Designing a nanobody against an archaeal HPr domain

The surface this nanobody covers is mostly helical, with the target's leucines lying among charged side chains. The target is an HPr domain-containing protein from Candidatus Pacearchaeota.

Target sequence: MSNNFYERTVTINDPEGIHERPSGAIALLAREYLGRVELDYEGMTVNAKNDMFVQSLGGLYEHSITVRVSPEHDKAQKTLDKLTELISSEEMTSSSTLLLTANQVLRSN

Starting nanobody: QVQLVQSGGGLVQAGGSLRLSCAASVRVESLFIVGWYRQAPGKQRELVADITRTGIIDYADSGKGRFTISRDNAKNTVYLQMNRLKPEDTAVYYCHAFDLGRPGEYAWGQGTQVTVSS

This is the structural model for those sequences.
Amino acid sequence: MSNNFYERTVTINDPEGIHERPSGAIALLAREYLGRVELDYEGMTVNAKNDMFVQSLGGLYEHSITVRVSPEHDKAQKTLDKLTELISSEEMTSSSTLLLTANQVLRSN
Amino acid sequence: QVQLVQSGGGLVQAGGSLRLSCAASVRVESLFIVGWYRQAPGKQRELVADITRTGIIDYADSGKGRFTISRDNAKNTVYLQMNRLKPEDTAVYYCHAFDLGRPGEYAWGQGTQVTVSS
Repeated sequence: MSNNFYERTVTINDPEGIHERPSGAIALLAREYLGRVELDYEGMTVNAKNDMFVQSLGGLYEHSITVRVSPEHDKAQKTLDKLTELISSEEMTSSSTLLLTANQVLRSN
Repeated sequence: QVQLVQSGGGLVQAGGSLRLSCAASVRVESLFIVGWYRQAPGKQRELVADITRTGIIDYADSGKGRFTISRDNAKNTVYLQMNRLKPEDTAVYYCHAFDLGRPGEYAWGQGTQVTVSS
């Protein structure tokens, strides 16, 4: 009996698309959900927990990609939200990693 | 590598409250996900609460309604406010971050013991 999915289609907003590094980040995040997490891109469906499979999609800038999470569960929707936030980010593997000095951390007044 | 330094914790009677704090070595608003896990003896580490960069909050059922996660960008700190504590909340609590560095990676705080006596 086919059952319930949560899914959402988003635009890939990183100009470099879904290359090796974003594929790793997507897979790490997807593994936190115990159920199935899939990506559907231009007729291909892959297991999102496998970074090599995600990379093989070759997801391109400004193209649409669908995230599918199953079975239905409270955490399924949260997993969908987190993955779609990541994939639609303009910098999927860049962060504003500005290290704070020890003084700045200690002086957090 | 992101470093997370925790404070708070300790011994409290059932029904009491504690606030856990976690200071980051990077701007906390730049972390993709930041939050809290806990691990009781003999159990697997489990999510307590987290918050994404855009403010999506996820609470575990065990603490929902009693625990509140918040982020204070001016103090570069994430808080877990724990109210109406129960003995079942006894665990080591870990601050946790998912940073989108190369490649994506997790960072963990050092852990702080929370003990709730009846």

Every structure here is computed, as is every verdict on binding; nothing is measured. Numbering runs sequentially along each chain. Mutated residues belong to the binder, and the residues they touch belong to the target. Each mutant is built from and compared with the incumbent, the best design so far.

1. S30L and F32N alter CDR1, and L100S alters CDR3. Ser30 has no steady partner, Phe32 packs against Glu85 and Leu86, and Leu100 against Leu86 and Met92. Do you think predicted affinity goes up or down? Result: Down, with no reliable pose. Stripping two hydrophobic contacts from Leu86 is a plausible cause.

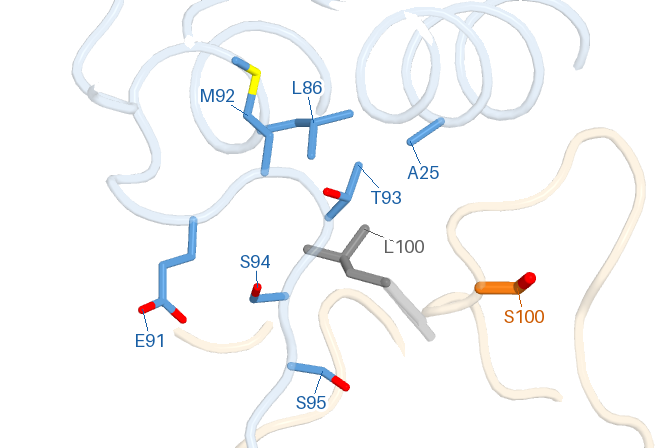
L100S near target Leu86 and Met92, overlaid on the earlier pose, with the old side chain gray, the new orange and target residues blue. Here and below, any dashes link polar atoms that lie close in one sampled model; only those that persist from model to model count as bonds in the text.

2. V26H changes a CDR1 valine grazing Thr97, while T52Y and T54N replace CDR2 threonines hydrogen-bonded to Glu85. Is this a weaker binder? Result: Yes, much weaker in the prediction. No convincing pose emerges; larger side chains may disrupt the bonds around Glu85.

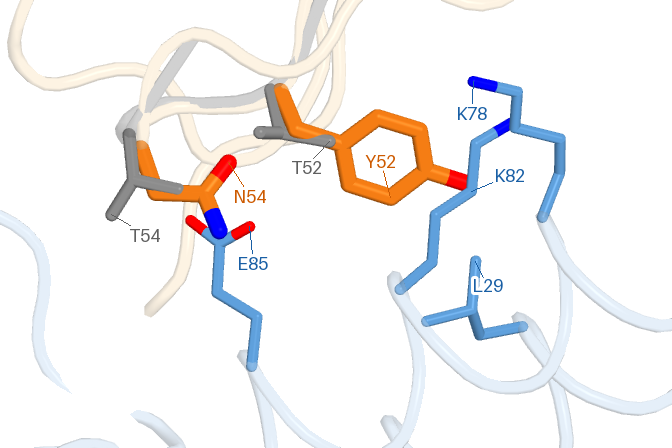
T52Y and T54N near target Lys82 and Glu85, overlaid on the earlier pose.

3. V26L and S30N change CDR1 positions with little target contact, and I56V shortens a CDR2 residue resting on Asp81. Does binding weaken or strengthen? Result: It is predicted to weaken. The pose is uncertain, so lost packing at Asp81 is only a guess.

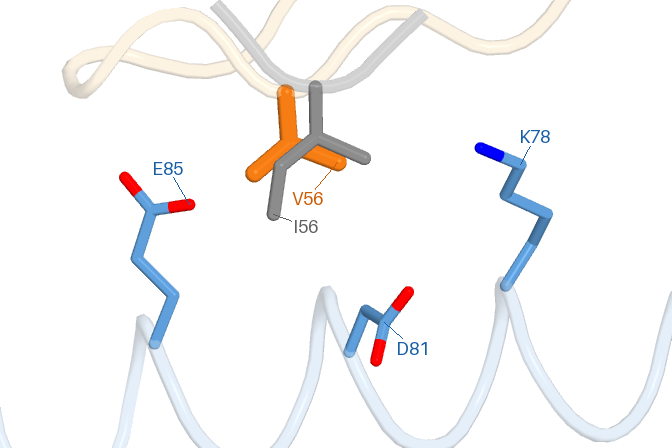
I56V beside target Lys78, Asp81 and Glu85.

4. Y106A removes a CDR3 ring that lies against Leu28 and Glu32 and hydrogen-bonds to the latter. Would you say it raises binding? Result: No, predicted binding falls sharply, and the docking is unreliable. Alanine presumably replaces neither the packing nor the bond.

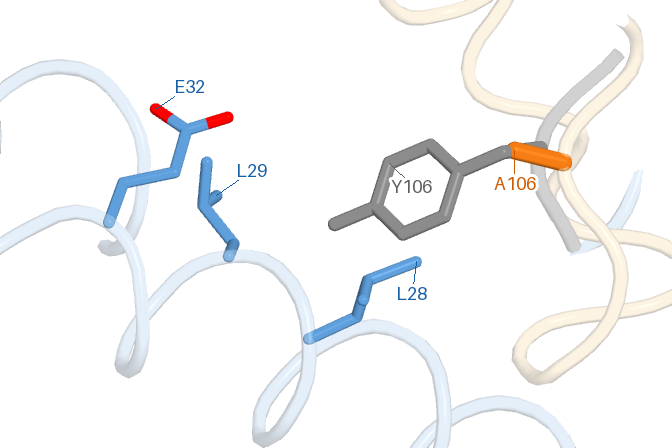
Y106A beside target Leu28, Leu29 and Glu32.

5. F98Y adds a hydroxyl to the CDR3 ring touching Ala25, Leu28 and Leu29. Which way does affinity move? Result: Down, by the computation, with no trustworthy pose. This nonpolar patch may have little room and no partner for a hydroxyl.

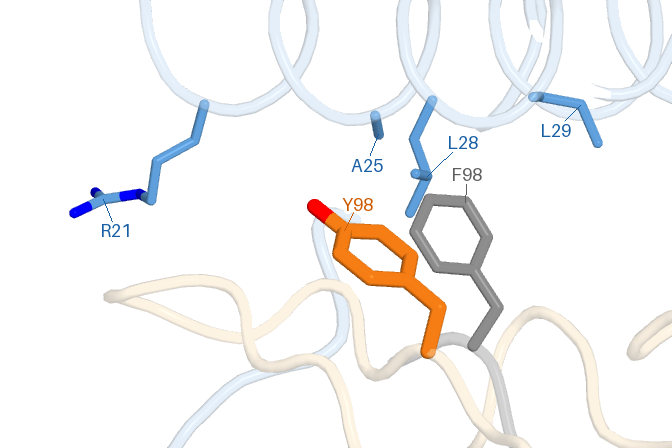
F98Y beside target Ala25, Leu28 and Leu29.

6. D50E lengthens a CDR2 acid salt-bridged to Lys82, and D99S changes a CDR3 residue with no steady partner. Do they make a weaker binder? Result: Yes, far weaker as modelled, with no settled pose. The bridge may need aspartate's shorter reach, or Asp99 may support its own loop.

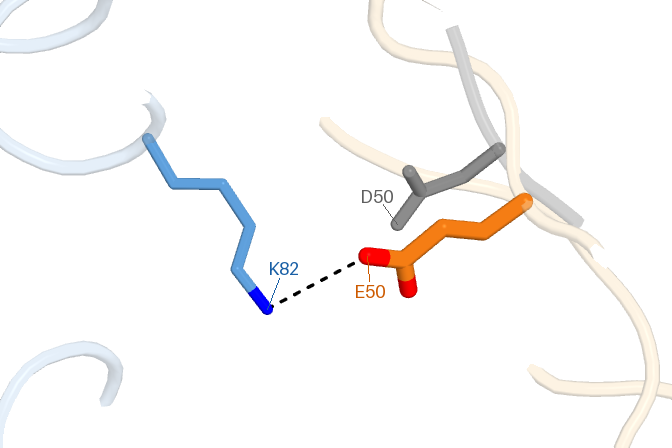
D50E beside target Lys82.

7. F98L puts leucine in place of the ring on Ala25, Leu28 and Leu29. Does it weaken or strengthen binding? Result: It strengthens predicted binding, and this mutant becomes the incumbent. Binder Leu98 packs against target Leu29, as does Phe32 now, and binder Arg102 no longer sits close to the like-charged Arg21. A smaller hydrophobic group probably lets the loops settle better.

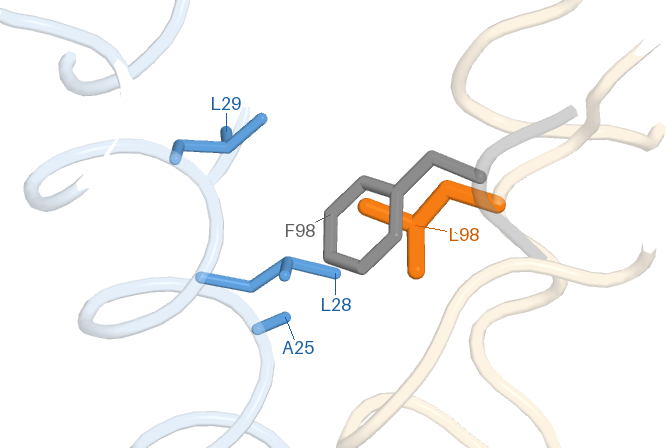
F98L beside target Ala25, Leu28 and Leu29.

8. G101W replaces a CDR3 glycine whose backbone hydrogen-bonds to Arg21. Does it raise binding? Result: No, predicted binding is about flat, and the incumbent stays. Tryptophan only brushes Arg21, Ser94 and Thr97, while binder Arg53 gains a salt bridge to Glu91. Gains and losses may cancel.

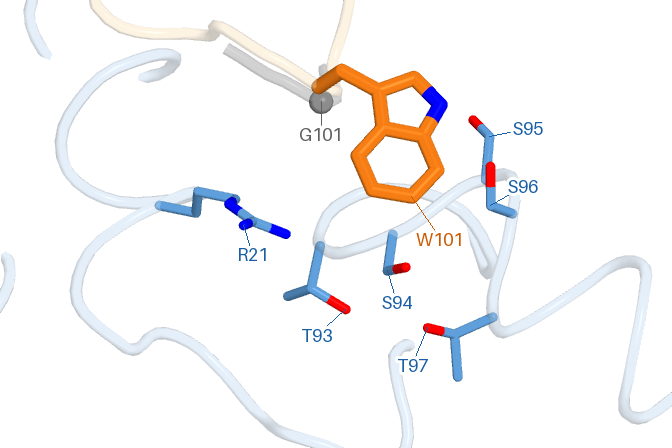
G101W near target Arg21, Ser94 and Thr97.

9. F32M replaces the ring on Leu29, Glu85 and Leu86, I57L changes a CDR2 residue backbone-bonded to Lys78, and L100S removes the leucine on Leu86 and Met92. Is affinity pushed up or down? Result: Down, in the model. Met32 keeps only Leu86, Leu57 keeps its bond, and Ser100 hydrogen-bonds to Met92's backbone. Binder Ile33 gains packing, but apparently too little to offset the hydrophobic losses.

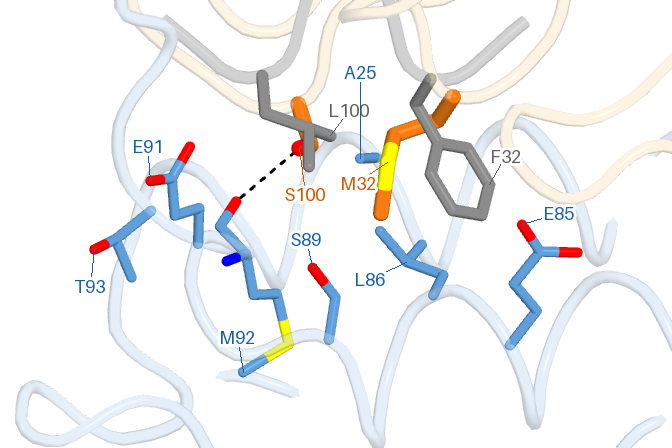
L100S and F32M near target Glu85, Leu86 and Met92.

10. S30T enlarges a residue skimming Ser96, and T52S trims the threonine hydrogen-bonded to Glu85. Is the binder weaker? Result: Yes, it is predicted to be much weaker, and its pose is doubtful. Thr52's methyl may orient the hydroxyl, though S30T could also be responsible.

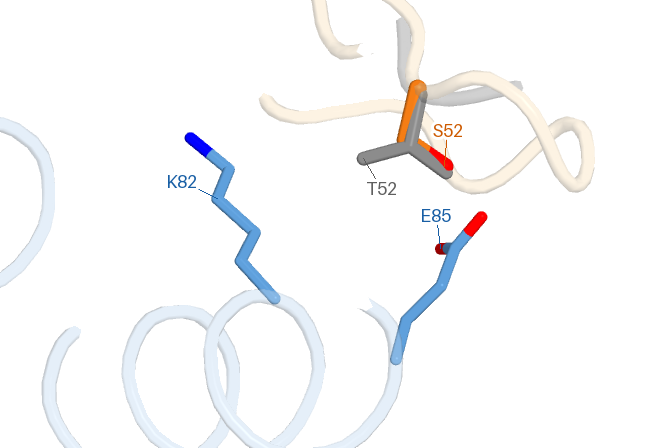
T52S near target Lys82 and Glu85, overlaid on the earlier pose.

11. G101R and P103T change CDR3, where Gly101's backbone bonds to Arg21 and Pro103 packs against Arg21 and Ala25, sharing a backbone bond with Ala25. Does binding weaken or strengthen? Result: It strengthens in the prediction, giving a new incumbent. Both new residues barely reach the target, but the pose shifts. Leu100's backbone now bonds to target Arg21, and Ile33 replaces Phe32 and binder Leu98 against Leu29. The gain may come from this reseating.

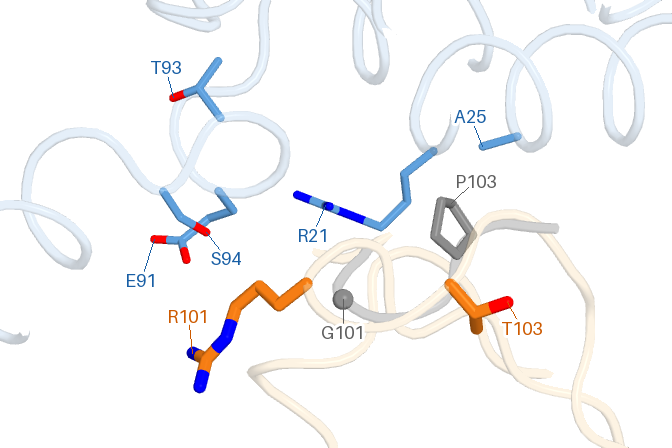
G101R and P103T near target Arg21, Ala25 and Glu91.

12. L98K and R102D change CDR3 residues that lightly touch the target, Leu98 at Ala25 and Leu28, and Arg102 at Arg21. Do they raise binding? Result: No, computed binding drops steeply. Lys98 forms a salt bridge to Glu32 and Asp102 one to Arg21, but the pose moves and binder Tyr37 loses its hydrogen bond to Glu32. Burying lysine against Leu29 may cost more than the bridges repay.

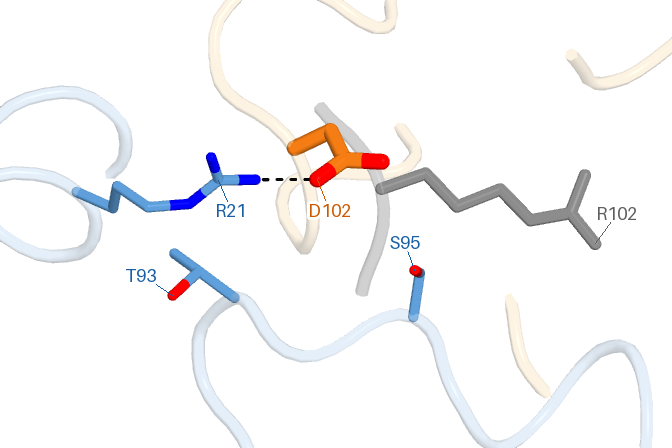
R102D beside target Arg21, with the old binder overlaid on the new pose.

13. G104P replaces a CDR3 glycine sharing a backbone hydrogen bond with Ala25. Do you expect affinity to go up or down? Result: Far down, as predicted by the model. Proline packs against Gly24 and Ala25, but the pose shifts, parting binder Ile33 from Leu29 and Tyr37 from Glu32. Its rigid ring and missing backbone NH probably suit this loop poorly.

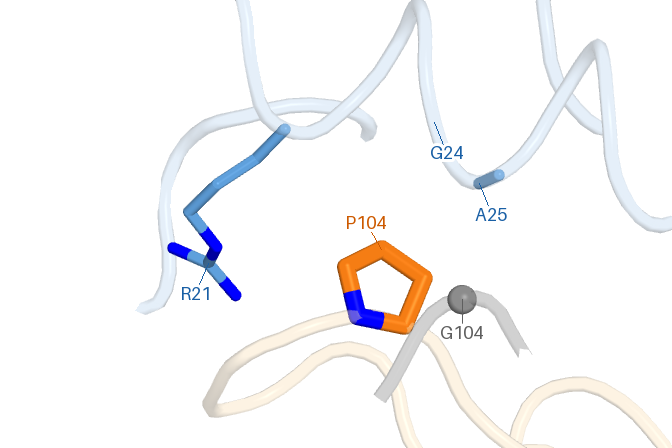
G104P beside target Arg21, Gly24 and Ala25.

14. L100F enlarges the leucine that packs against Leu86 and Met92 and backbone-bonds to Arg21. Does it make a weaker binder? Result: Yes, weaker as computed. The ring gives up those contacts and rests on Glu91, suggesting it does not fit leucine's place.

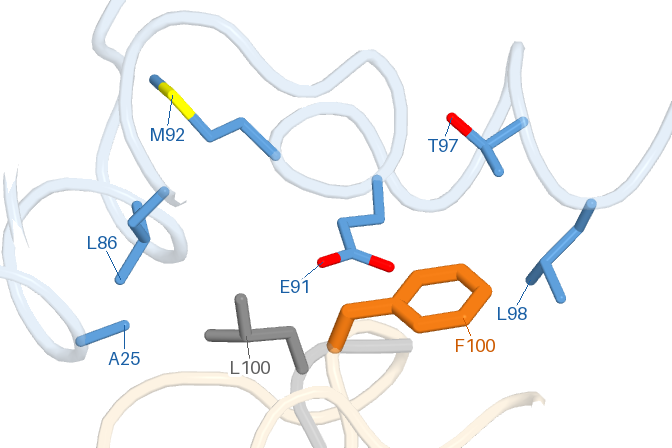
L100F near target Leu86, Glu91 and Met92.

15. I33L changes the CDR1 residue on Leu29, T54G removes a side chain bonded to Glu85, and G104S replaces the glycine backbone-bonded to Ala25. Does binding weaken or strengthen? Result: Predicted binding strengthens, and all three are carried forward. Leu33 makes only light contact, Gly54 keeps the backbone bond to Glu85, and Ser104 nestles against Arg21, Gly24 and Ala25. Binder Ile56 also reaches Lys82. Closer packing may explain the gain, but no single mutation can be credited.

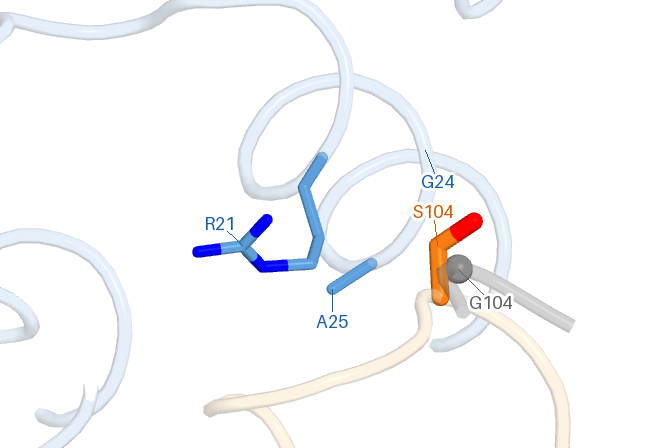
G104S beside target Arg21, Gly24 and Ala25.

16. T103L changes a residue grazing Arg21, S104P replaces the serine on Arg21, Gly24 and Ala25, and Y106S removes the tyrosine holding Leu28 and Glu32. Do they raise binding? Result: No, they lower predicted binding. Leu103 still just grazes Arg21, Pro104 has no steady contact, Ser106 barely reaches Leu28, and Leu100 loses its bond to Arg21. CDR3 appears to lose its grip.

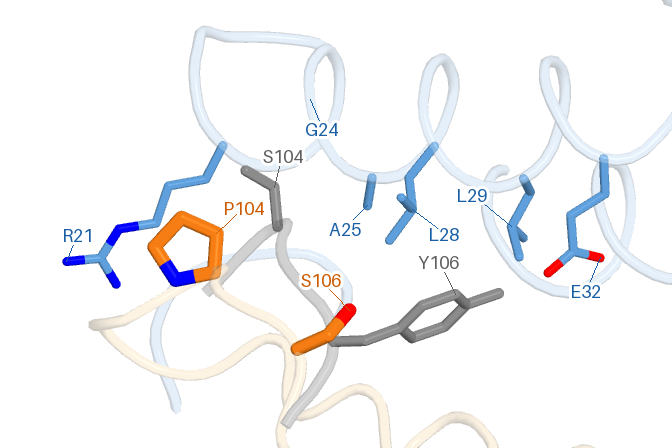
S104P and Y106S near target Ala25, Leu28 and Glu32.

17. S104L enlarges the serine on Arg21, Gly24 and Ala25, while Y106S again removes the tyrosine on Leu28 and Glu32. Up or down for affinity? Result: Sharply down in the prediction. Leu104 keeps Gly24 and Ala25, but both it and Leu100 lose hold of Arg21, and Ser106 scarcely touches Leu28. Leucine may crowd the helix, compounding the loss of tyrosine.

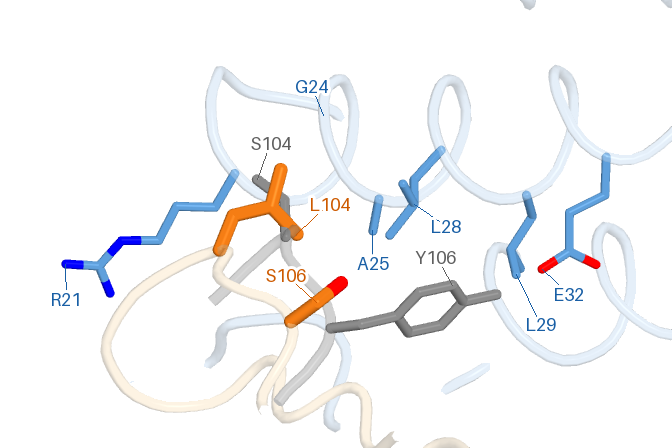
S104L and Y106S near target Gly24, Ala25, Leu28 and Glu32.

18. I57Y changes the residue backbone-bonded to Lys78, and R102Y one that brushes Arg21. Is this a weaker binder? Result: No, predicted binding is essentially unchanged, and the incumbent stays. Both contacts persist, and neither side chain seems to contribute much.

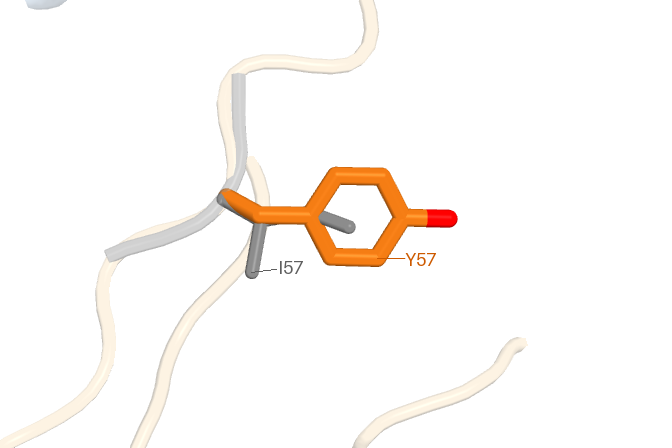
I57Y, with no target residue near enough to draw.

The best design is mutant 15, carrying I33L, T54G, F98L, G101R, P103T and G104S. It is predicted to bind far better than the start, with a confidently modelled interface.

Final nanobody: QVQLVQSGGGLVQAGGSLRLSCAASVRVESLFLVGWYRQAPGKQRELVADITRGGIIDYADSGKGRFTISRDNAKNTVYLQMNRLKPEDTAVYYCHALDLRRTSEYAWGQGTQVTVSS

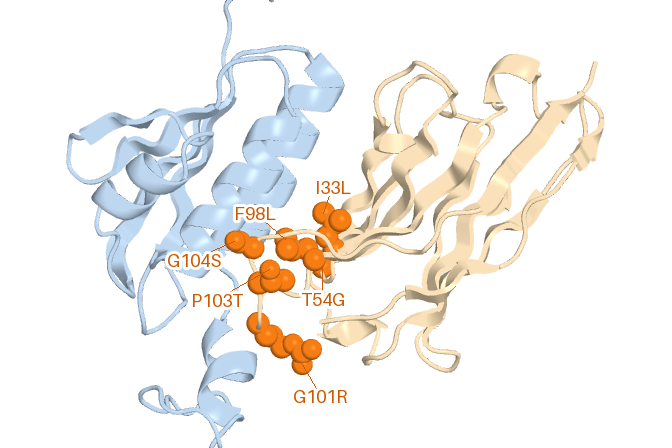
The final complex, with the target pale blue, the binder pale orange and the changed side chains as orange spheres.

What does this target want? On the hydrophobic side, the predictions favor binder Leu98 and Tyr106 against target Leu28, with Tyr106 and Tyr37 hydrogen-bonded to Glu32. They favor Phe32 and Leu100 on target Leu86, and a small residue such as Ser104 against Gly24 and Ala25.

On the charged side, the best model pairs binder Asp50 and Asp58 with target Lys82, Asp58 with Lys75, and Lys64 with Asp74. Binder Thr52 and the backbone at 54 hold Glu85, with Ile56 packed alongside. Binder positions 57 and 101 appear tolerant.

The predictions disfavor aromatic rings at binder positions 98 and 100, proline at 104, and shrinking Tyr106. With less certainty, since these mutations came in groups, they also disfavor replacing Asp50 or Thr52, putting serine at 100, or placing lysine at 98, even when it forms a new salt bridge.